# Substitutions in a minibinder against a nuclear transport factor 2 family protein

The starting design is a 92-residue minibinder that lays its third helix across a nuclear transport factor 2 family protein from Bacteroidota.

Target sequence: MKQWKLAIAAVLIFSSTWNAGFAQTTAEEKAVAAVINKMFDAMRQADSVGIIQAFAANAHMETIAKTKQQTDTVRGNTVAQFASSITKQKAGALDERITIGAIHIDGNMATAWTPYQFYFNGQFSHCGVNSFQLVKLNGEWKIQYIIDTRRKDNCL

Starting design: MEEFMNSKAAELQSDGVLDEDEAKEFRKKGKKYIKHLRKYIKEQRSSPSGGGMTEEELQADVQQKMYAFVFLHQFIIPEWLDDEVMENLVNN

Here is the predicted structure of the unmutated complex.
Amino acid sequence: MKQWKLAIAAVLIFSSTWNAGFAQTTAEEKAVAAVINKMFDAMRQADSVGIIQAFAANAHMETIAKTKQQTDTVRGNTVAQFASSITKQKAGALDERITIGAIHIDGNMATAWTPYQFYFNGQFSHCGVNSFQLVKLNGEWKIQYIIDTRRKDNCL
Amino acid sequence: MEEFMNSKAAELQSDGVLDEDEAKEFRKKGKKYIKHLRKYIKEQRSSPSGGGMTEEELQADVQQKMYAFVFLHQFIIPEWLDDEVMENLVNN
């Protein structure tokens, strides 16, 4: 009777450890998705404070663009510049609609792949994919880096 | 309106957002956009109903549309700001 209880307890503990590990990873994936969704909700609400809070202090925002000579380049803006500019827009003007294509987590680092369509003042503007890098700082996920592609056709 | 666009271009250049060539392109596209805005303003003032806006409301609407141009040029797709896009921006 005592040996059976110990054997059952050992199996349940082992199974609970694996289930707990899986649930913890899923919980962190939801936390990463929540930060990304809160950032786009802040953008949609023209909420500069919400934008700044979603990013790490020294975060970078970039996009792949073309030069005047039609060569590929990378253009950047600070989070502060972006947050300031959105206060000039009406609520609902900046409507980026995403899907979460993938999230990968390693400890206090995460990456996310989010196809998107952007609507400006209710009209389709463009689409592409956002590539995110996030860091966990003081128990909170923050966006450290975002770069996107942009196109008018072949939206995902 | 031109003073706003020139001041904004200088600000963005000073902040390191635009280089010299980009600032020149911003001013060039800003002048084209202002032509669309002037047409819009004339149409609103010429409407039999007065466009439904007071003069103060029209001025605020035009200022909002100038900020929309700045946002699209800076953060979205400056190379895609052609006359069709500018006309849609003004009228929506």

Along this helix, A68, F71, L72, F75 and I76 cover a hydrophobic target surface formed by F82, L94, F118 and F120. In the following loop, binder W80 rests against target H126, R150, R151 and K152. All structures and substitution effects are inferred from computational predictions, not measured. Each variant is made from the running best, initially the starting design, and compared with it.

## 1. F71→I

Binder F71, which sits against target F82, S85 and L94, becomes isoleucine. The substitution is predicted to weaken binding and is dropped. The model cannot place the variant reliably; a shorter, branched side chain probably fills this hydrophobic site less well than a ring.

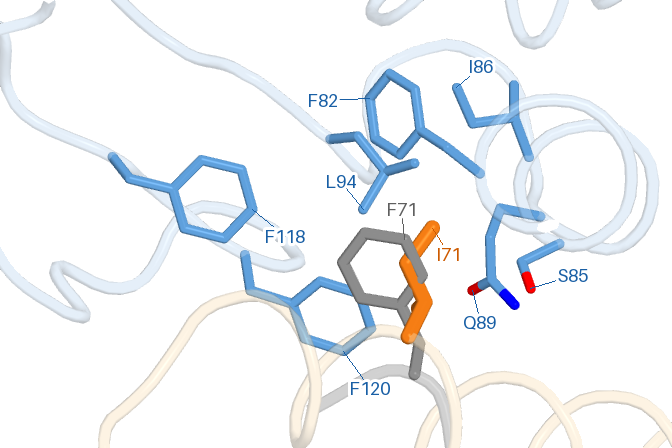
F71→I, with the old side chain gray, the new one orange, and target residues including F82, S85 and L94 blue. Here and below, any dashes link polar atoms that lie close in one sampled model; the text goes by what most predictions agree on, which may be fewer bonds.

## 2. W80→Y

Tyrosine replaces binder W80, which touches target H126, R150, R151 and K152. Predicted binding is essentially unchanged, and W80 stays. Y80 keeps only the K152 contact, so the contacts alone do not explain this tolerance.

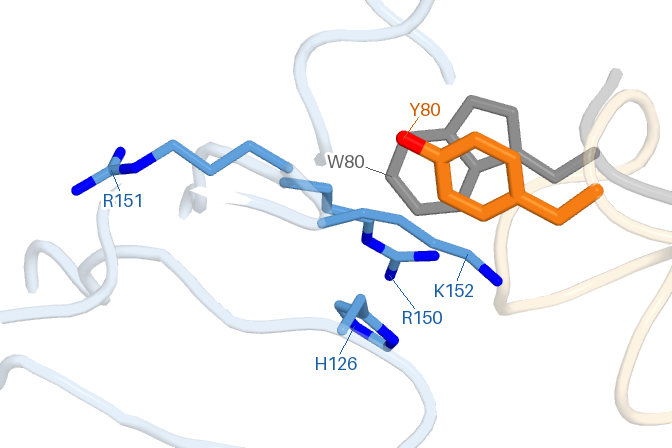
W80→Y beside target H126, R150, R151 and K152.

## 3. L72→R

Binder L72, which leans on target F120, becomes arginine. By the model, this variant is far less likely to bind, and it is set aside. No dependable complex emerges. A long, positively charged side chain may be a poor neighbour for the phenyl ring on a surface already rich in basic residues.

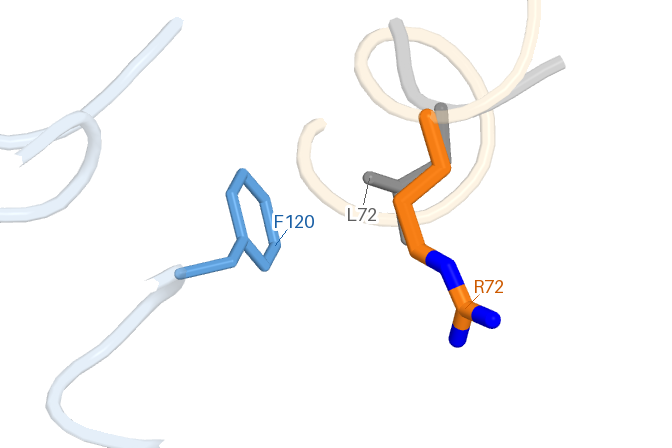
L72→R near target F120, with the variant overlaid on the earlier design's pose.

## 4. L72→Q and I77→D

This variant changes binder L72, against target F120, to glutamine and binder I77, against target R150, to aspartate. Together they are predicted to weaken binding greatly, so the starting design stands. The binder's placement is uncertain, and this comparison cannot separate the two effects.

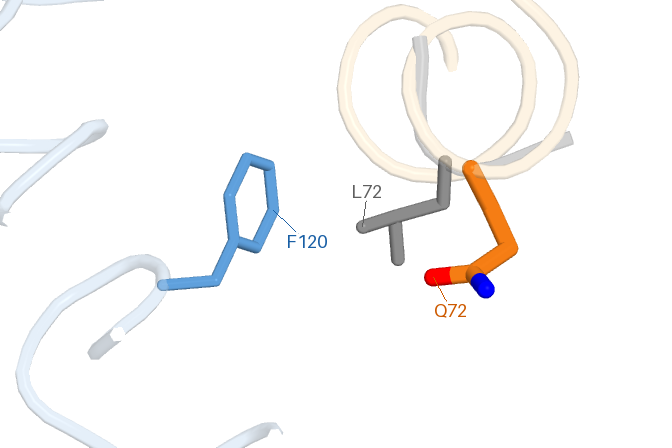
L72→Q near target F120, with the variant overlaid on the earlier design's pose.

## 5. Y67→R and N92→D

Binder Y67 lies against target K88 and hydrogen-bonds through its backbone to Q89, while binder N92 hydrogen-bonds to target Q123. They become arginine and aspartate, respectively. The pair makes binding less likely in the model and is discarded. No reliable arrangement is found. Repulsion between R67 and target K88 is plausible, but either substitution could be responsible.

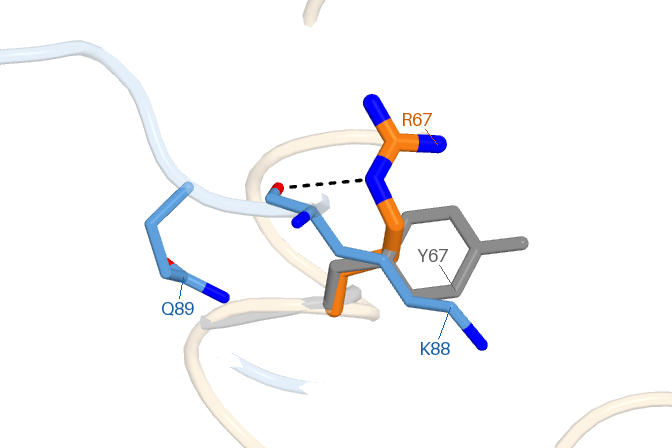
Y67→R beside target K88 and Q89.

## 6. I77→D

Binder I77, the loop residue touching target R150, now becomes aspartate on its own. The substitution is predicted to strengthen binding, and this variant becomes the running best. D77 only grazes target K66 and R150, so the gain may reflect general attraction to a basic patch. It also implicates L72→Q in the loss seen in variant 4.

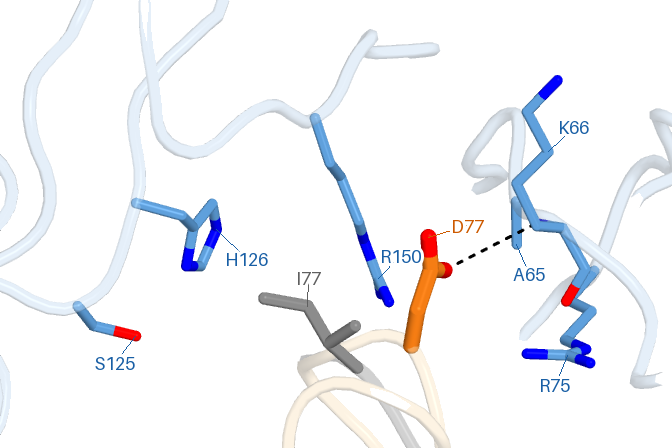
I77→D among target residues including K66, R75 and R150.

## 7. I76→W and W80→H

Tryptophan replaces binder I76, whose backbone now hydrogen-bonds to target R150, and histidine replaces binder W80, which lies along target H126 and R150 to K152. The model rates this variant less likely to bind, and neither change is kept. W76 touches target H126, R150 and K152, with its backbone bond moving to R75, while H80 retains only K152. Extra bulk at 76 or reduced coverage at 80 could account for the decline.

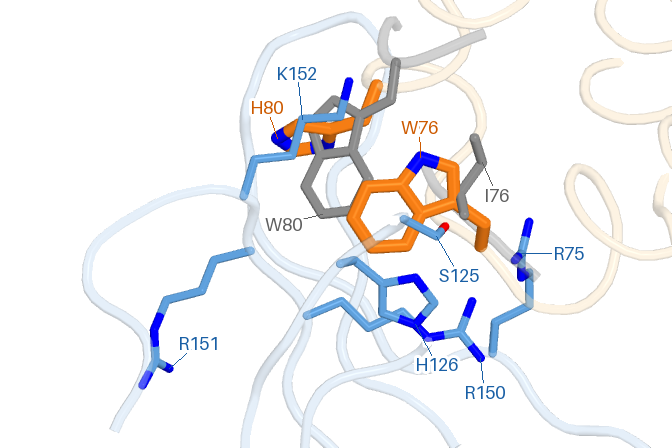
I76→W and W80→H with target residues including R75, H126, R150 and K152.

## 8. E25→D and Q74→V

Binder E25, in the second helix and salt-bridged to target K68, becomes aspartate; binder Q74, now just brushing target N77, becomes valine. The result is more likely to bind, by the model, and both substitutions enter the running best. D25 has no stable target contact, and V74 still only brushes N77. Elsewhere, binder F75 gains contact with target Q81, and binder N88 loses its hydrogen bond and packing with target Q123. The third helix may settle differently, but neither substitution can be credited alone.

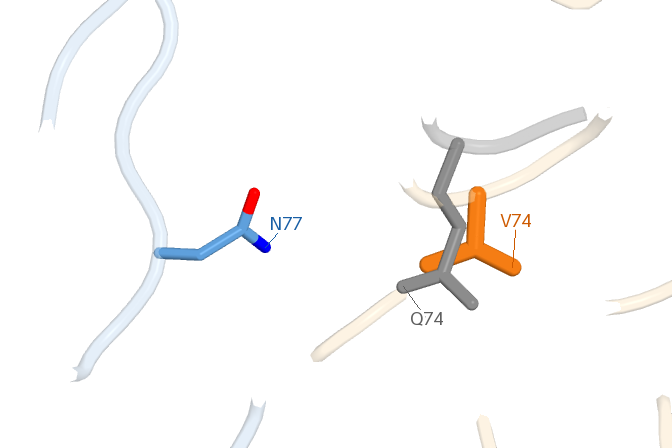
Q74→V beside target N77.

## 9. P78→Q and W80→Q

Two binder loop residues become glutamine: P78, in marginal contact with target R75, and W80, against target H126, R150 and K152. Weaker binding is predicted, so the running best is retained. Q78 remains marginal, Q80 keeps only K152, and binder F75 loses target Q81. Removing either the aromatic ring or proline's rigidity may loosen the loop.

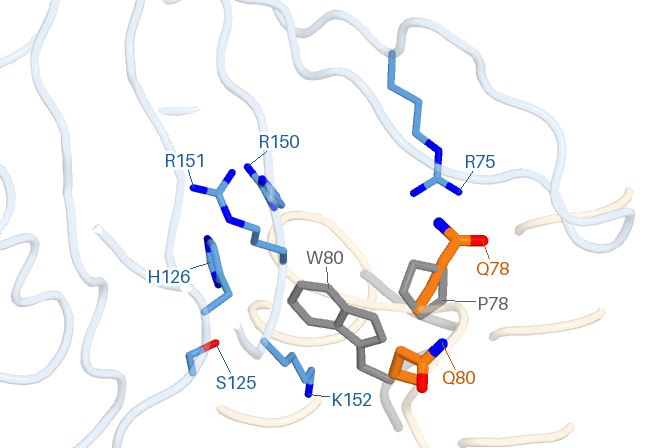
P78→Q and W80→Q with target residues including R75, H126, R150 and K152.

## 10. Y67→Q

Binder Y67, in contact with target K88 and Q89, becomes glutamine. This single change is predicted to weaken binding sharply and is rejected. Q67 preserves both contacts, but others shift: binder F71 and I76 lose target F120, F71 gains target I86, and binder W80 trades target H126 for Q123 and S125. The tyrosine ring, also absent in variant 5, may help keep the helix seated.

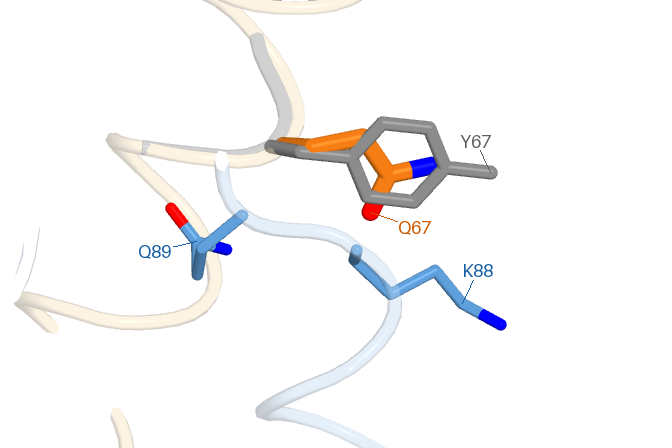
Y67→Q beside target K88 and Q89.

## 11. I76→K

Lysine replaces binder I76, which nestles against target F118, F120 and H126 and makes a backbone hydrogen bond to R150. Binding becomes much less likely in the model, so I76 stays. The complex is no longer well defined. Together with variant 7, this suggests a site suited to a compact hydrophobic side chain.

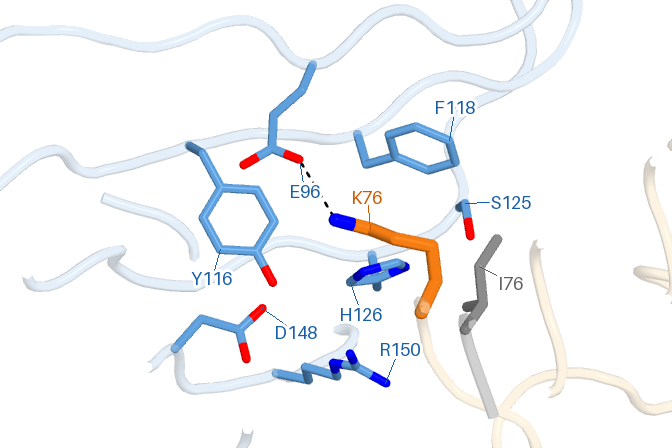
I76→K among target residues including F118, H126 and R150.

## 12. D77→S

Binder D77, now lightly touching target R75, becomes serine. The model finds the variant about as likely to bind, and D77 is kept. S77 makes only glancing contact with target R150. A small polar side chain, more than negative charge itself, may therefore explain the advantage over isoleucine.

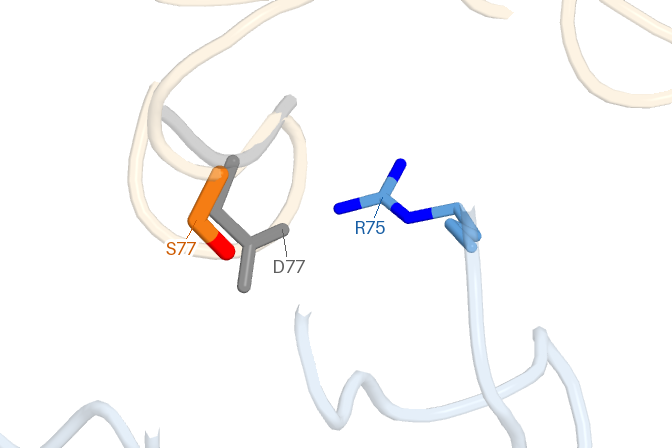
D77→S beside target R75.

## 13. L72→Q

Binder L72, still against target F120, becomes glutamine, this time alongside D25, V74 and D77. The substitution is predicted to strengthen binding greatly and joins the running best. Q72 scarcely contacts F120, while binder W80 regains target R151 and binder N92 adds a backbone hydrogen bond to target K90. A neutral polar residue here may let neighbouring segments settle closer. Variant 4 differs only in having E25 and Q74, so the benefit appears to depend on one or both of the substitutions at those positions.

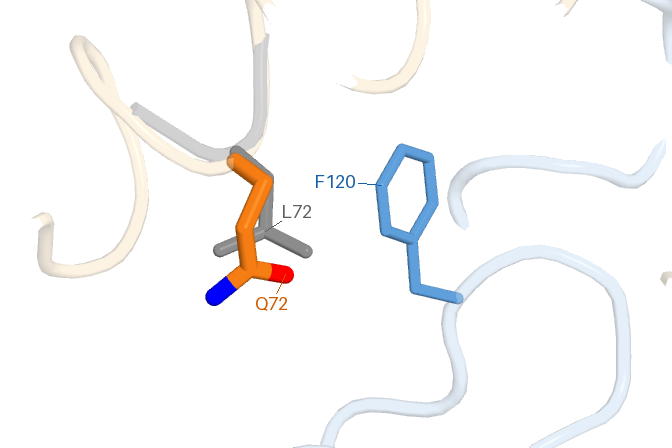
L72→Q beside target F120.

## 14. A68→S and N92→Y

Serine replaces binder A68, which faces target F120, and tyrosine replaces binder N92, which hydrogen-bonds to target K90 and Q123. By the model, the variant is far less likely to bind, and it is not carried forward. Its position on the target is unresolved. A hydroxyl against the phenyl ring or disrupted bonds at the binder's terminus could each be costly.

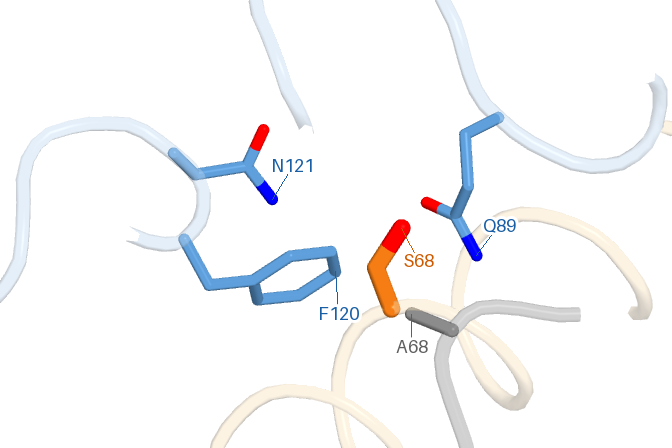
A68→S near target Q89, F120 and N121.

## 15. V74→W and N92→Y

Binder V74, skimming target R75 and N77, becomes tryptophan, and binder N92, bonded to target K90 and Q123, again becomes tyrosine. A large weakening of binding is predicted, and both changes are dropped. The model offers no trustworthy placement. Sharing N92→Y with variant 14 casts suspicion on that substitution, but it is never tested alone, and W74 may also crowd the interface.

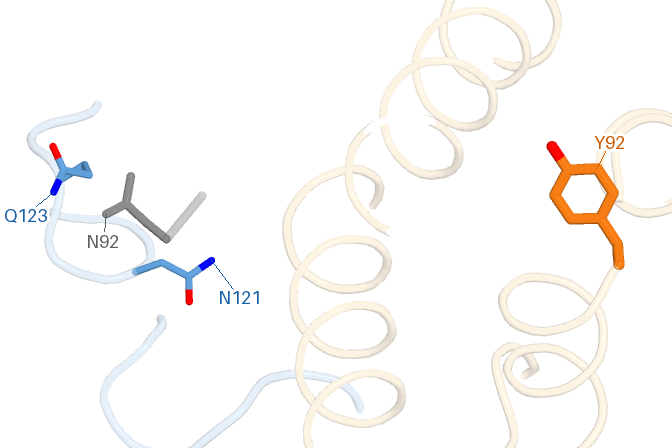
N92→Y near target N121 and Q123, with the variant overlaid on the earlier design's pose.

## The final design and what the target wants

The best design overall is variant 13, carrying E25→D, L72→Q, Q74→V and I77→D. The model places it confidently and finds it far more likely to bind than the start.

Final design: MEEFMNSKAAELQSDGVLDEDEAKDFRKKGKKYIKHLRKYIKEQRSSPSGGGMTEEELQADVQQKMYAFVFQHVFIDPEWLDDEVMENLVNN

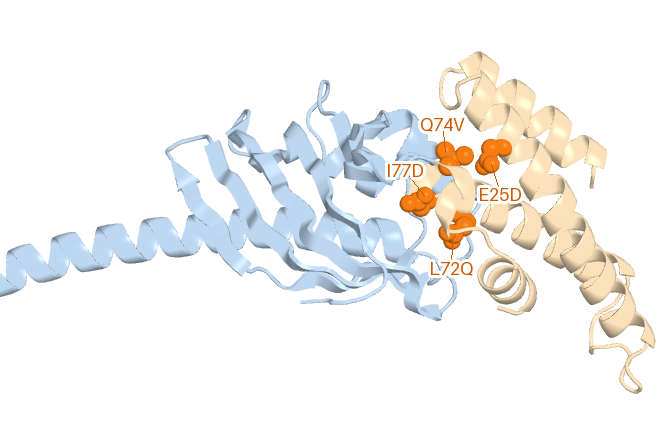
The final complex, with the target pale blue, the binder pale orange, and side chains that differ from the start as orange spheres.

The predictions favor a hydrophobic helix face over target F82, L94, F118 and F120. On the binder, this means phenylalanine at 71, a compact hydrophobe at 76 and tyrosine at 67, beside target K88. Binder A68 and F75 complete the face, although neither is varied alone. At binder position 80, tryptophan or tyrosine suits the edge near target K152.

Around this core, the predictions favor small polar aspartate or serine at 77, and glutamine at 72 when D25 and V74 are present. In the final model, binder D25 forms a salt bridge with target K68, and binder N92 hydrogen-bonds to target K90 and Q123. The predictions disfavor positive charge at binder positions 72 and 76, loss of the ring at 67 or 71 and, less certainly, bulky aromatics at 74, 76 or 92.